Biochemist: The target is a bacterial ABM domain-containing protein: MAKFALLVELKAKPGKESEVEAFLEKEASLARKESGTLSWHAAKIEGEPGAYWIFDTFGDEAARETHLNGEAAQELVEKAEELFSVAPKVSKLQVVAQK

The starting binder is a nanobody: QVQLVESGGGLVQAGGSLRLSCAASGLTSSIWVMAWFRRAPGKEREFVAAIGASEGSTYYADSVKGRFTISRDHAKNTVSLQMNSLRPEDTAVYYCAAALGLSASGFRSGVAYIYWGQGTRVTVSA

Here is the predicted structure of the unmutated complex.
Amino acid sequence: MAKFALLVELKAKPGKESEVEAFLEKEASLARKESGTLSWHAAKIEGEPGAYWIFDTFGDEAARETHLNGEAAQELVEKAEELFSVAPKVSKLQVVAQK
Amino acid sequence: QVQLVESGGGLVQAGGSLRLSCAASGLTSSIWVMAWFRRAPGKEREFVAAIGASEGSTYYADSVKGRFTISRDHAKNTVSLQMNSLRPEDTAVYYCAAALGLSASGFRSGVAYIYWGQGTRVTVSA
């Protein structure tokens, strides 16, 4: 049961949308290796070109901290200057409802 | 578990110096920008200085350039703020913060920071 989450807001540089989507596929593959990451979703915001969100969930704070210090976070930091027009915005969340 | 703990605050006369320290546990230093922010009484929290994961990457608010120096010790996972030539307007609670990134220059906004310390109070008397 998920208790904690992250919301990551991304803005692709103009013309980098295909590369951002490929990057997000790689991020998904890294997240699949993480037993403490209970769900992971990346999505494009409809009607807002270049805007994407990642929403992922965790059972405890330790799992979320492991994710934030792991390979997916490393790749995000390393690729950010190439892919995004602004620094990714990362929000720590507490889950208030889920099905 | 991630914790940021500030220390070194206190009362000092104008023209004096203080050194703040932030102990950062649970973070890998290779992907974290560390920063100091401050909140003066009755004001919004404002950026002071940041230091990147990459060597030599520092950035300062205009109001503190030449007086404040940010540094970090990757082995001890600590960040320091040397504050010289202090003025009464430097009076504030100073907060340590961490954001995912390599370079300090892109991290002036507080919304980018996902870990925050509890703050240490600095009072500069006339």

Where do they meet?

Structural biologist: Numbering each chain sequentially, the binder's CDR1 loop lies against the target's helical residues around Asn69 and Val77. CDR3 shares Val77 and reaches the target's Leu68, a loop at Ala87, and a strand carrying Val90 and Lys92. All structures and outcomes here are computed rather than measured, and may be mistaken.

Biochemist: What does mutating the binder's valine 111 to glutamate do?

Structural biologist: Predicted affinity rises, and this candidate becomes the baseline. In CDR3, Val111 only grazes the target's Lys89, and glutamate makes no steady contact. Longer-range attraction to the lysine may help, but direct contacts don't explain the gain.

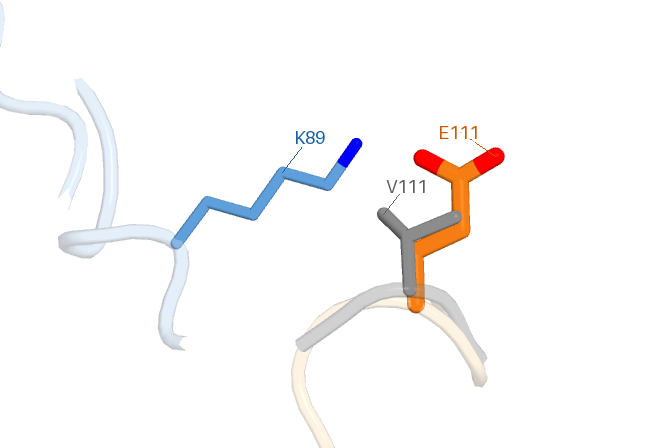
Valine 111 to glutamate, with the old side chain gray, the new one orange and the target's Lys89 blue. These views use one predicted model apiece and draw its polar contacts as dashes; a bond that most other predictions lack is treated as absent in the text.

Biochemist: And tryptophan 32 to leucine with glycine 106 to leucine?

Structural biologist: That ranks far lower. In the baseline, CDR1's Trp32 rests on the target's Leu68 and hydrogen-bonds to Asn69, while CDR3's Gly106 skims the target's Ala87. The candidate has no reliable placement, and I can't separate the mutations.

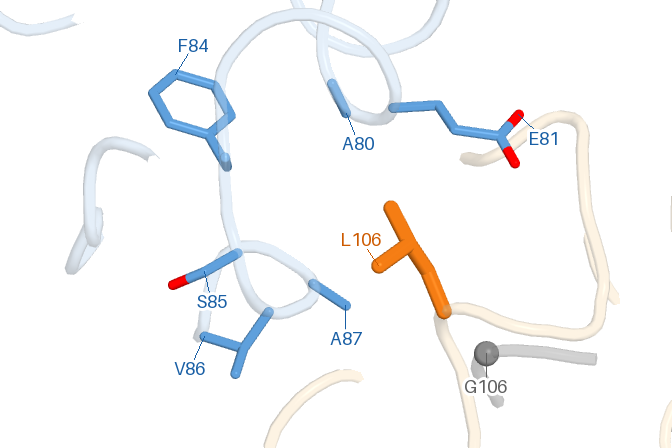
Glycine 106 to leucine near the target's Ala80, Glu81 and Ala87.

Biochemist: How about glycine 106 to valine with tyrosine 115 to aspartate?

Structural biologist: The pair is computed to be highly unfavorable, with no convincing binding mode. CDR3's Tyr115 lies against the target's Leu68 and Lys92. A short, charged aspartate probably covers that surface poorly, though the valine may contribute too.

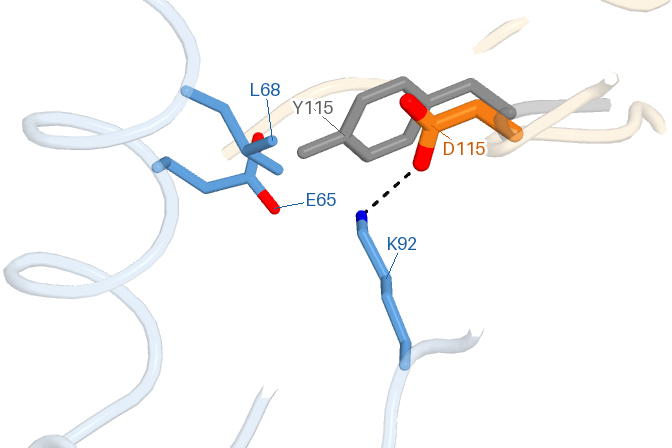
Tyrosine 115 to aspartate beside the target's Glu65, Leu68 and Lys92.

Biochemist: What comes of changing leucine 100 to arginine?

Structural biologist: The modelled interface deteriorates. This CDR3 position trades nonpolar contact with the target's Val77 for a salt bridge to Glu81, and the binder sits differently. The charge pair apparently doesn't repay the lost fit.

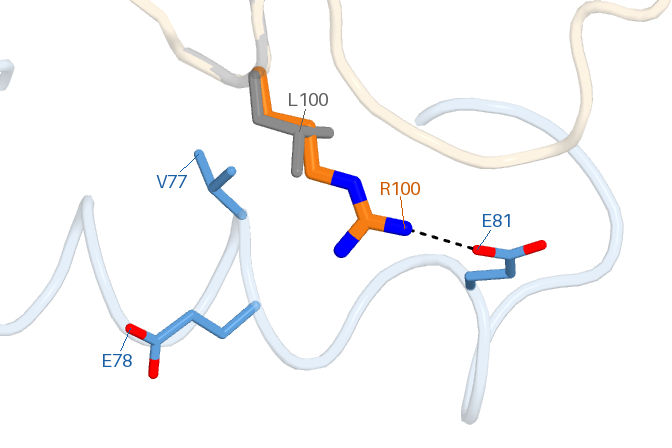
Leucine 100 to arginine by the target's Val77 and Glu81, with the old binder laid onto the new pose.

Biochemist: Over in CDR1, what about glycine 26 to glutamine?

Structural biologist: Predicted affinity falls sharply, and no dependable pose emerges. Gly26 only brushes the target's Asn69, so contacts explain little. The loop may need a backbone shape that glycine adopts more easily.

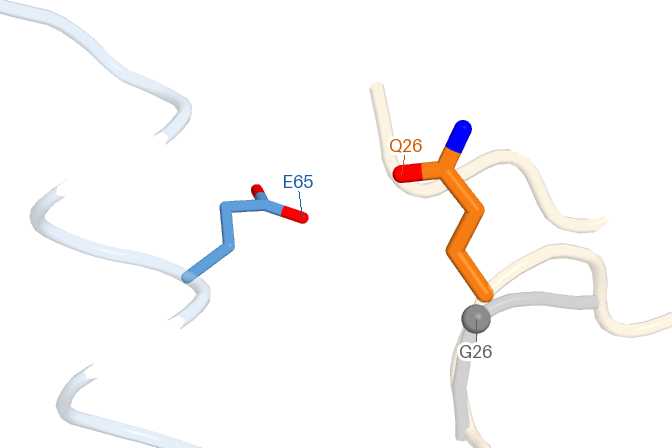
Glycine 26 to glutamine, shown with the target's Glu65.

Biochemist: And next door, leucine 27 to aspartate?

Structural biologist: It ranks much lower and can't be placed with confidence. Leu27 has just marginal contact with the target's Asn69, so perhaps its hydrophobic side chain supports CDR1 itself.

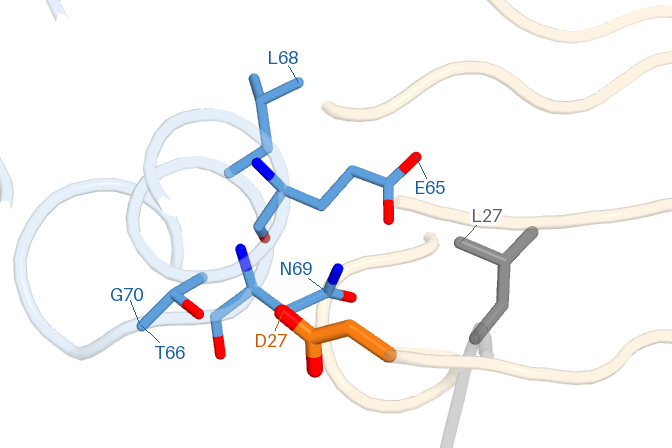
Leucine 27 to aspartate, overlaid on the earlier pose near the target's Glu65 and Asn69.

Biochemist: Suppose we combine glycine 101 to proline with tyrosine 115 to phenylalanine?

Structural biologist: Together they are computed to be unfavorable. Pro101 in CDR3 presses on the target's Val77, which glycine scarcely reaches. Phe115 keeps the target's Leu68 but swaps Lys92 for Glu65. Elsewhere, the binder gains contact with the target's Pro88 but loses contacts at Ala73 and Ala87, which may outweigh the additions.

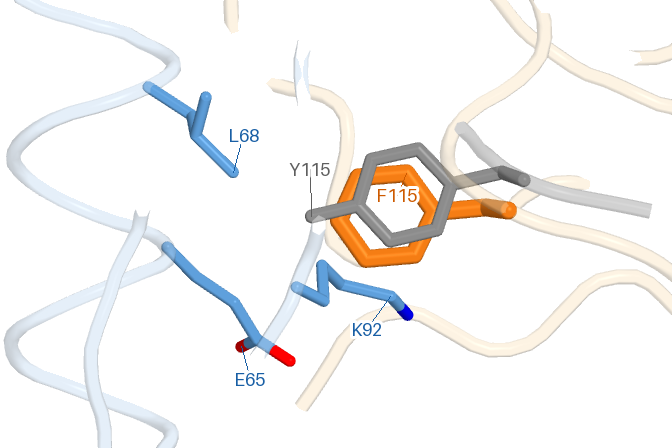
Tyrosine 115 to phenylalanine among the target's Glu65, Leu68 and Lys92.

Biochemist: What about isoleucine 31 to leucine plus tryptophan 32 to leucine?

Structural biologist: Predicted affinity falls. CDR1's residue 31 keeps the target's Gln74 and Val77 while shifting from Ala73 to Glu78. Leu32 loses both the packing and the hydrogen bond that tryptophan supplies. New polar contacts with the target's Lys89 and Glu65 seem insufficient compensation.

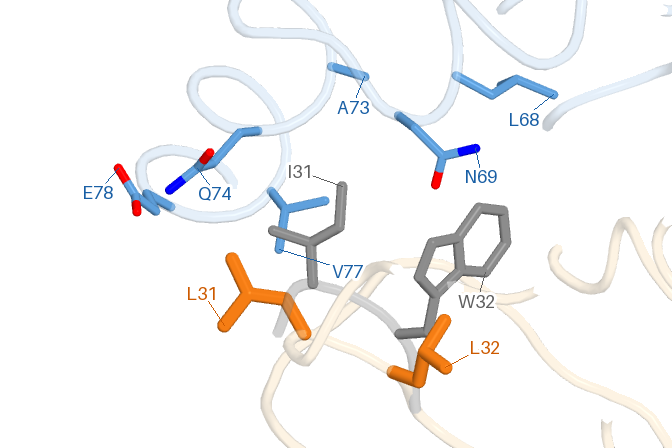
Isoleucine 31 to leucine and tryptophan 32 to leucine, facing the target's Leu68, Asn69 and Val77.

Biochemist: And isoleucine 31 to valine with isoleucine 114 to aspartate?

Structural biologist: This candidate ranks far lower, with no trustworthy pose. The baseline's Ile31 meets the target's Ala73, Gln74 and Val77, and CDR3's Ile114 covers the target's Val90 and Lys92. Shortening one hydrophobic side chain and charging the other could weaken both patches.

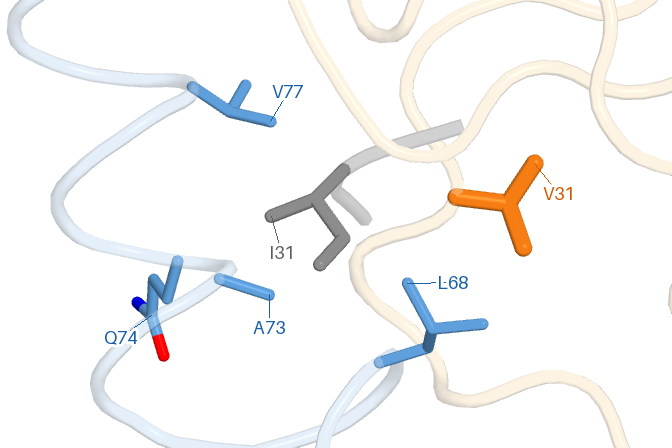
Isoleucine 31 to valine, superposed on the earlier pose by the target's Ala73, Gln74 and Val77.

Biochemist: How does isoleucine 31 to asparagine fare with glycine 106 to phenylalanine?

Structural biologist: The modelled interface improves greatly, and both mutations join Glu111 in the baseline. Where glycine offers almost nothing, Phe106 spreads across the target's Ala80, Glu81, Val86 and Ala87. The binder's Ser103 also gains a backbone hydrogen bond to that glutamate. Asn31 retains only the target's Val77, while the binder's Trp32 loses its hydrogen bond and its Val2 leaves the target's Glu65. The ring covering a largely nonpolar patch is a plausible explanation, though this pair alone can't assign credit.

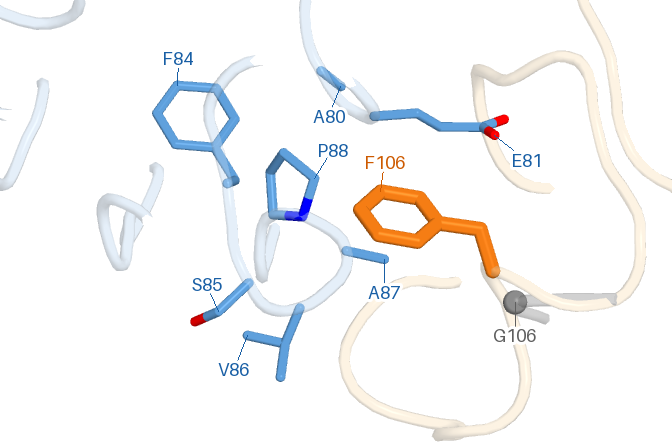
Glycine 106 to phenylalanine near the target's Ala80, Glu81, Val86 and Ala87.

Biochemist: What does phenylalanine 106 to leucine do alone?

Structural biologist: Predicted affinity falls steeply. Of the ring's target partners, leucine keeps only Ala87, and the binder's Ser103 loses its backbone hydrogen bond. This isolates Phe106 as important and suggests that size and shape matter beyond hydrophobicity.

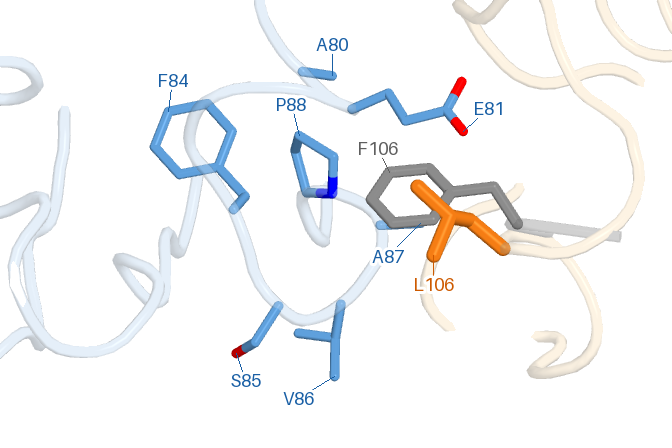
Phenylalanine 106 to leucine beside the target's Ala80, Glu81, Val86 and Ala87.

Biochemist: And asparagine 31 to histidine with phenylalanine 106 to lysine?

Structural biologist: That ranks lower. His31 touches more of the target, from Asn69 to Val77, and hydrogen-bonds to its Leu68 backbone. Lys106 forms a salt bridge with the target's Glu81. However, the ring's broad contact and the binder's Ser103 hydrogen bonds disappear, and these probably matter more.

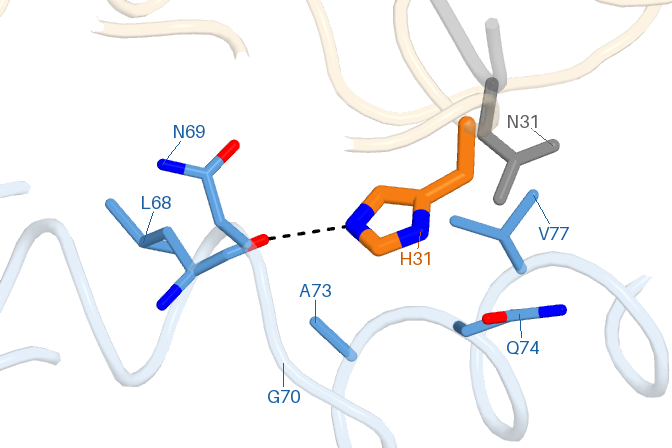
Asparagine 31 to histidine with the target's Leu68, Asn69, Gln74 and Val77.

Biochemist: What about glutamate 111 to aspartate plus tyrosine 113 to aspartate?

Structural biologist: The combination is computed to be strongly unfavorable, leaving the pose uncertain. In this baseline, Glu111 leans on the target's Lys89 and forms a backbone-to-backbone hydrogen bond with Val90, which the binder's Tyr113 hardly touches. Two nearby aspartates might unsettle that pairing.

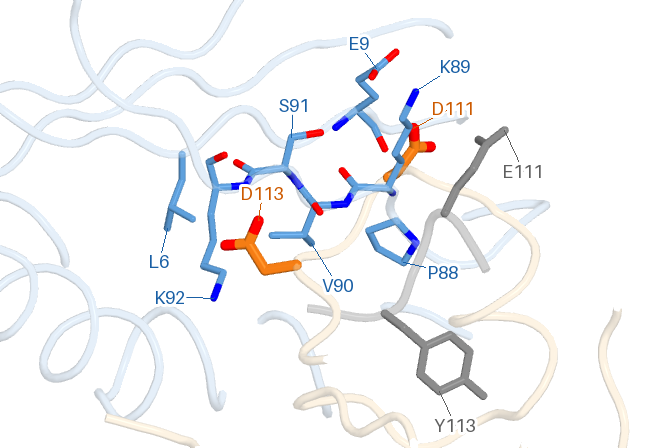
Glutamate 111 to aspartate and tyrosine 113 to aspartate, laid onto the earlier pose along the target's Lys89, Val90 and Lys92.

Biochemist: And phenylalanine 106 to leucine with tyrosine 115 to asparagine?

Structural biologist: Predicted affinity falls a long way, with no clear binding mode. Leu106 is already costly alone. Replacing Tyr115 also puts at risk its hydrogen bond to the target's Glu65 and its contact with Lys92, though any added cost is unclear.

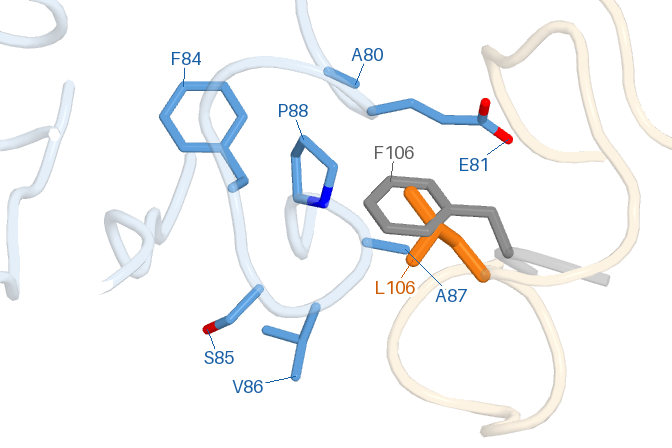
Phenylalanine 106 to leucine, shown with the target's Ala80, Glu81 and Ala87.

Biochemist: How about serine 29 to tryptophan with serine 103 to isoleucine?

Structural biologist: The modelled interface deteriorates badly. CDR1's Ser29 grazes the target's Asn69, whereas tryptophan finds no lasting partner. Ile103 touches the target's Glu81 without serine's hydrogen bonds, and the binder's Phe106, Phe107 and Glu111 each lose contacts. Losing the hydroxyl may loosen CDR3, but neither mutation is isolated.

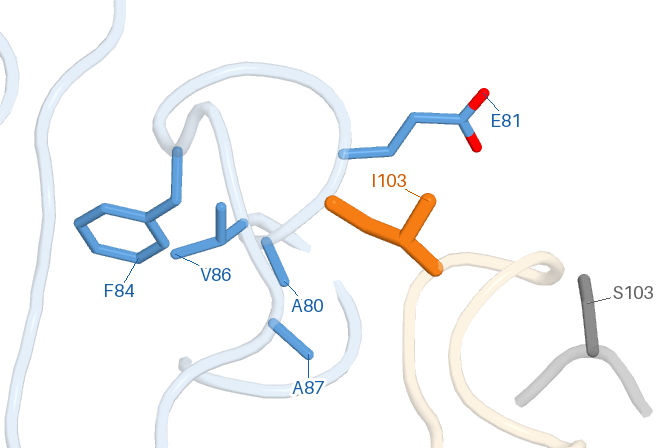
Serine 103 to isoleucine near the target's Glu81, with the old binder overlaid on the new pose.

Biochemist: What happens with glycine 101 to aspartate?

Structural biologist: It ranks far lower. Either residue merely skims the target's Val77, but the binder's Ser103 loses its backbone hydrogen bond and Phe106 leaves the target's Ala80 and Glu81. That suggests an indirect effect on loop shape.

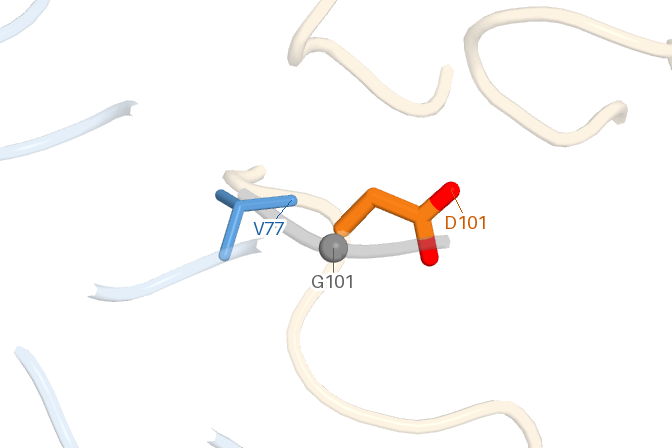
Glycine 101 to aspartate beside the target's Val77.

Biochemist: And leucine 102 to valine?

Structural biologist: Predicted affinity falls. CDR3's Leu102 sits against the target's Val77, while valine seems too short to do more than brush it. The binder's Ser103 again loses its backbone hydrogen bond.

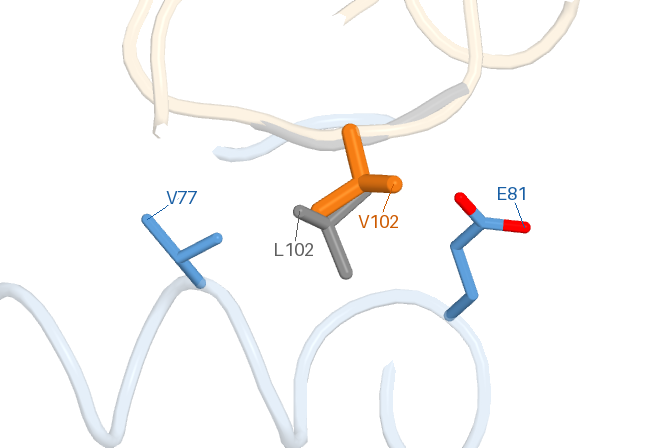
Leucine 102 to valine near the target's Val77 and Glu81.

Biochemist: What about leucine 102 to isoleucine with glutamate 111 to lysine?

Structural biologist: The modelled interface deteriorates. Ile102 still meets the target's Val77, and Lys111 keeps the backbone bond to the target's Val90, but it brings positive charge close to Lys89. Repulsion is plausible, although isoleucine's different branching could also matter.

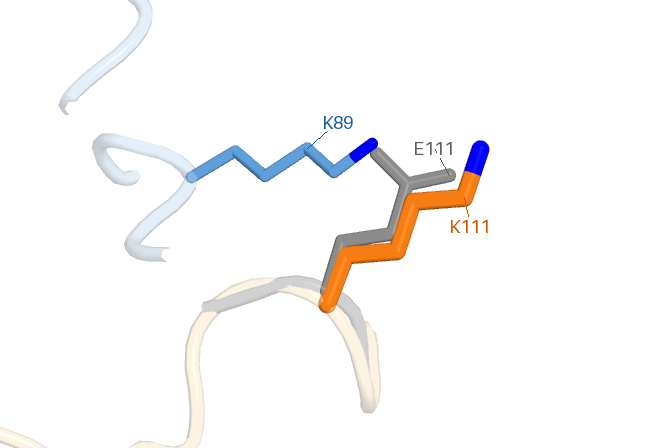
Glutamate 111 to lysine next to the target's Lys89.

Biochemist: Which candidate is best overall?

Structural biologist: The one carrying valine 111 to glutamate, isoleucine 31 to asparagine and glycine 106 to phenylalanine. It ranks far higher than the start, with moderate confidence in its predicted interface.

Its sequence is: QVQLVESGGGLVQAGGSLRLSCAASGLTSSNWVMAWFRRAPGKEREFVAAIGASEGSTYYADSVKGRFTISRDHAKNTVSLQMNSLRPEDTAVYYCAAALGLSASFFRSGEAYIYWGQGTRVTVSA

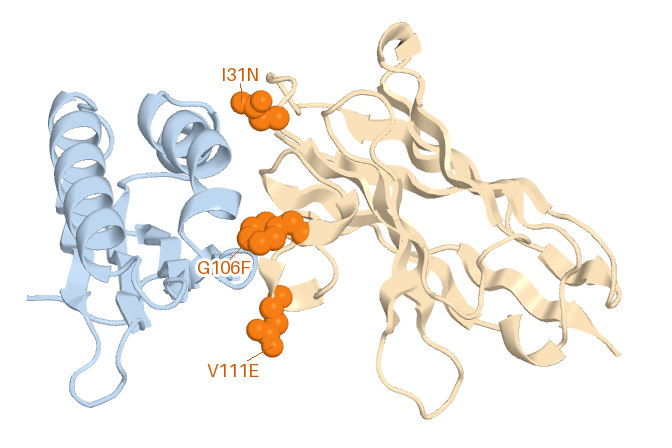
The final complex, with the target pale blue, the binder pale orange and side chains that differ from the start as orange spheres.

Biochemist: So what does this target want from a binder?

Structural biologist: The predictions favor an interface carried mainly by CDR3. That means an aromatic ring at binder position 106 over the target's Ala80, Glu81, Val86 and Ala87, leucines at 100 and 102 against the target's Val77, and a small hydrogen-bonding residue at 103 facing its Glu81. Along the target's strand, they favor glutamate at binder position 111, a hydrophobic side chain at 114 and tyrosine at 115. In CDR1, they support keeping Gly26, Leu27 and probably Trp32.

They disfavor shrinking the binder's Phe106 or Leu102, replacing its Gly101, and trading nonpolar contacts for salt bridges to the target's Glu81. Paired mutations also caution, less directly, against positive charge at binder position 111 and aspartate at 113 through 115.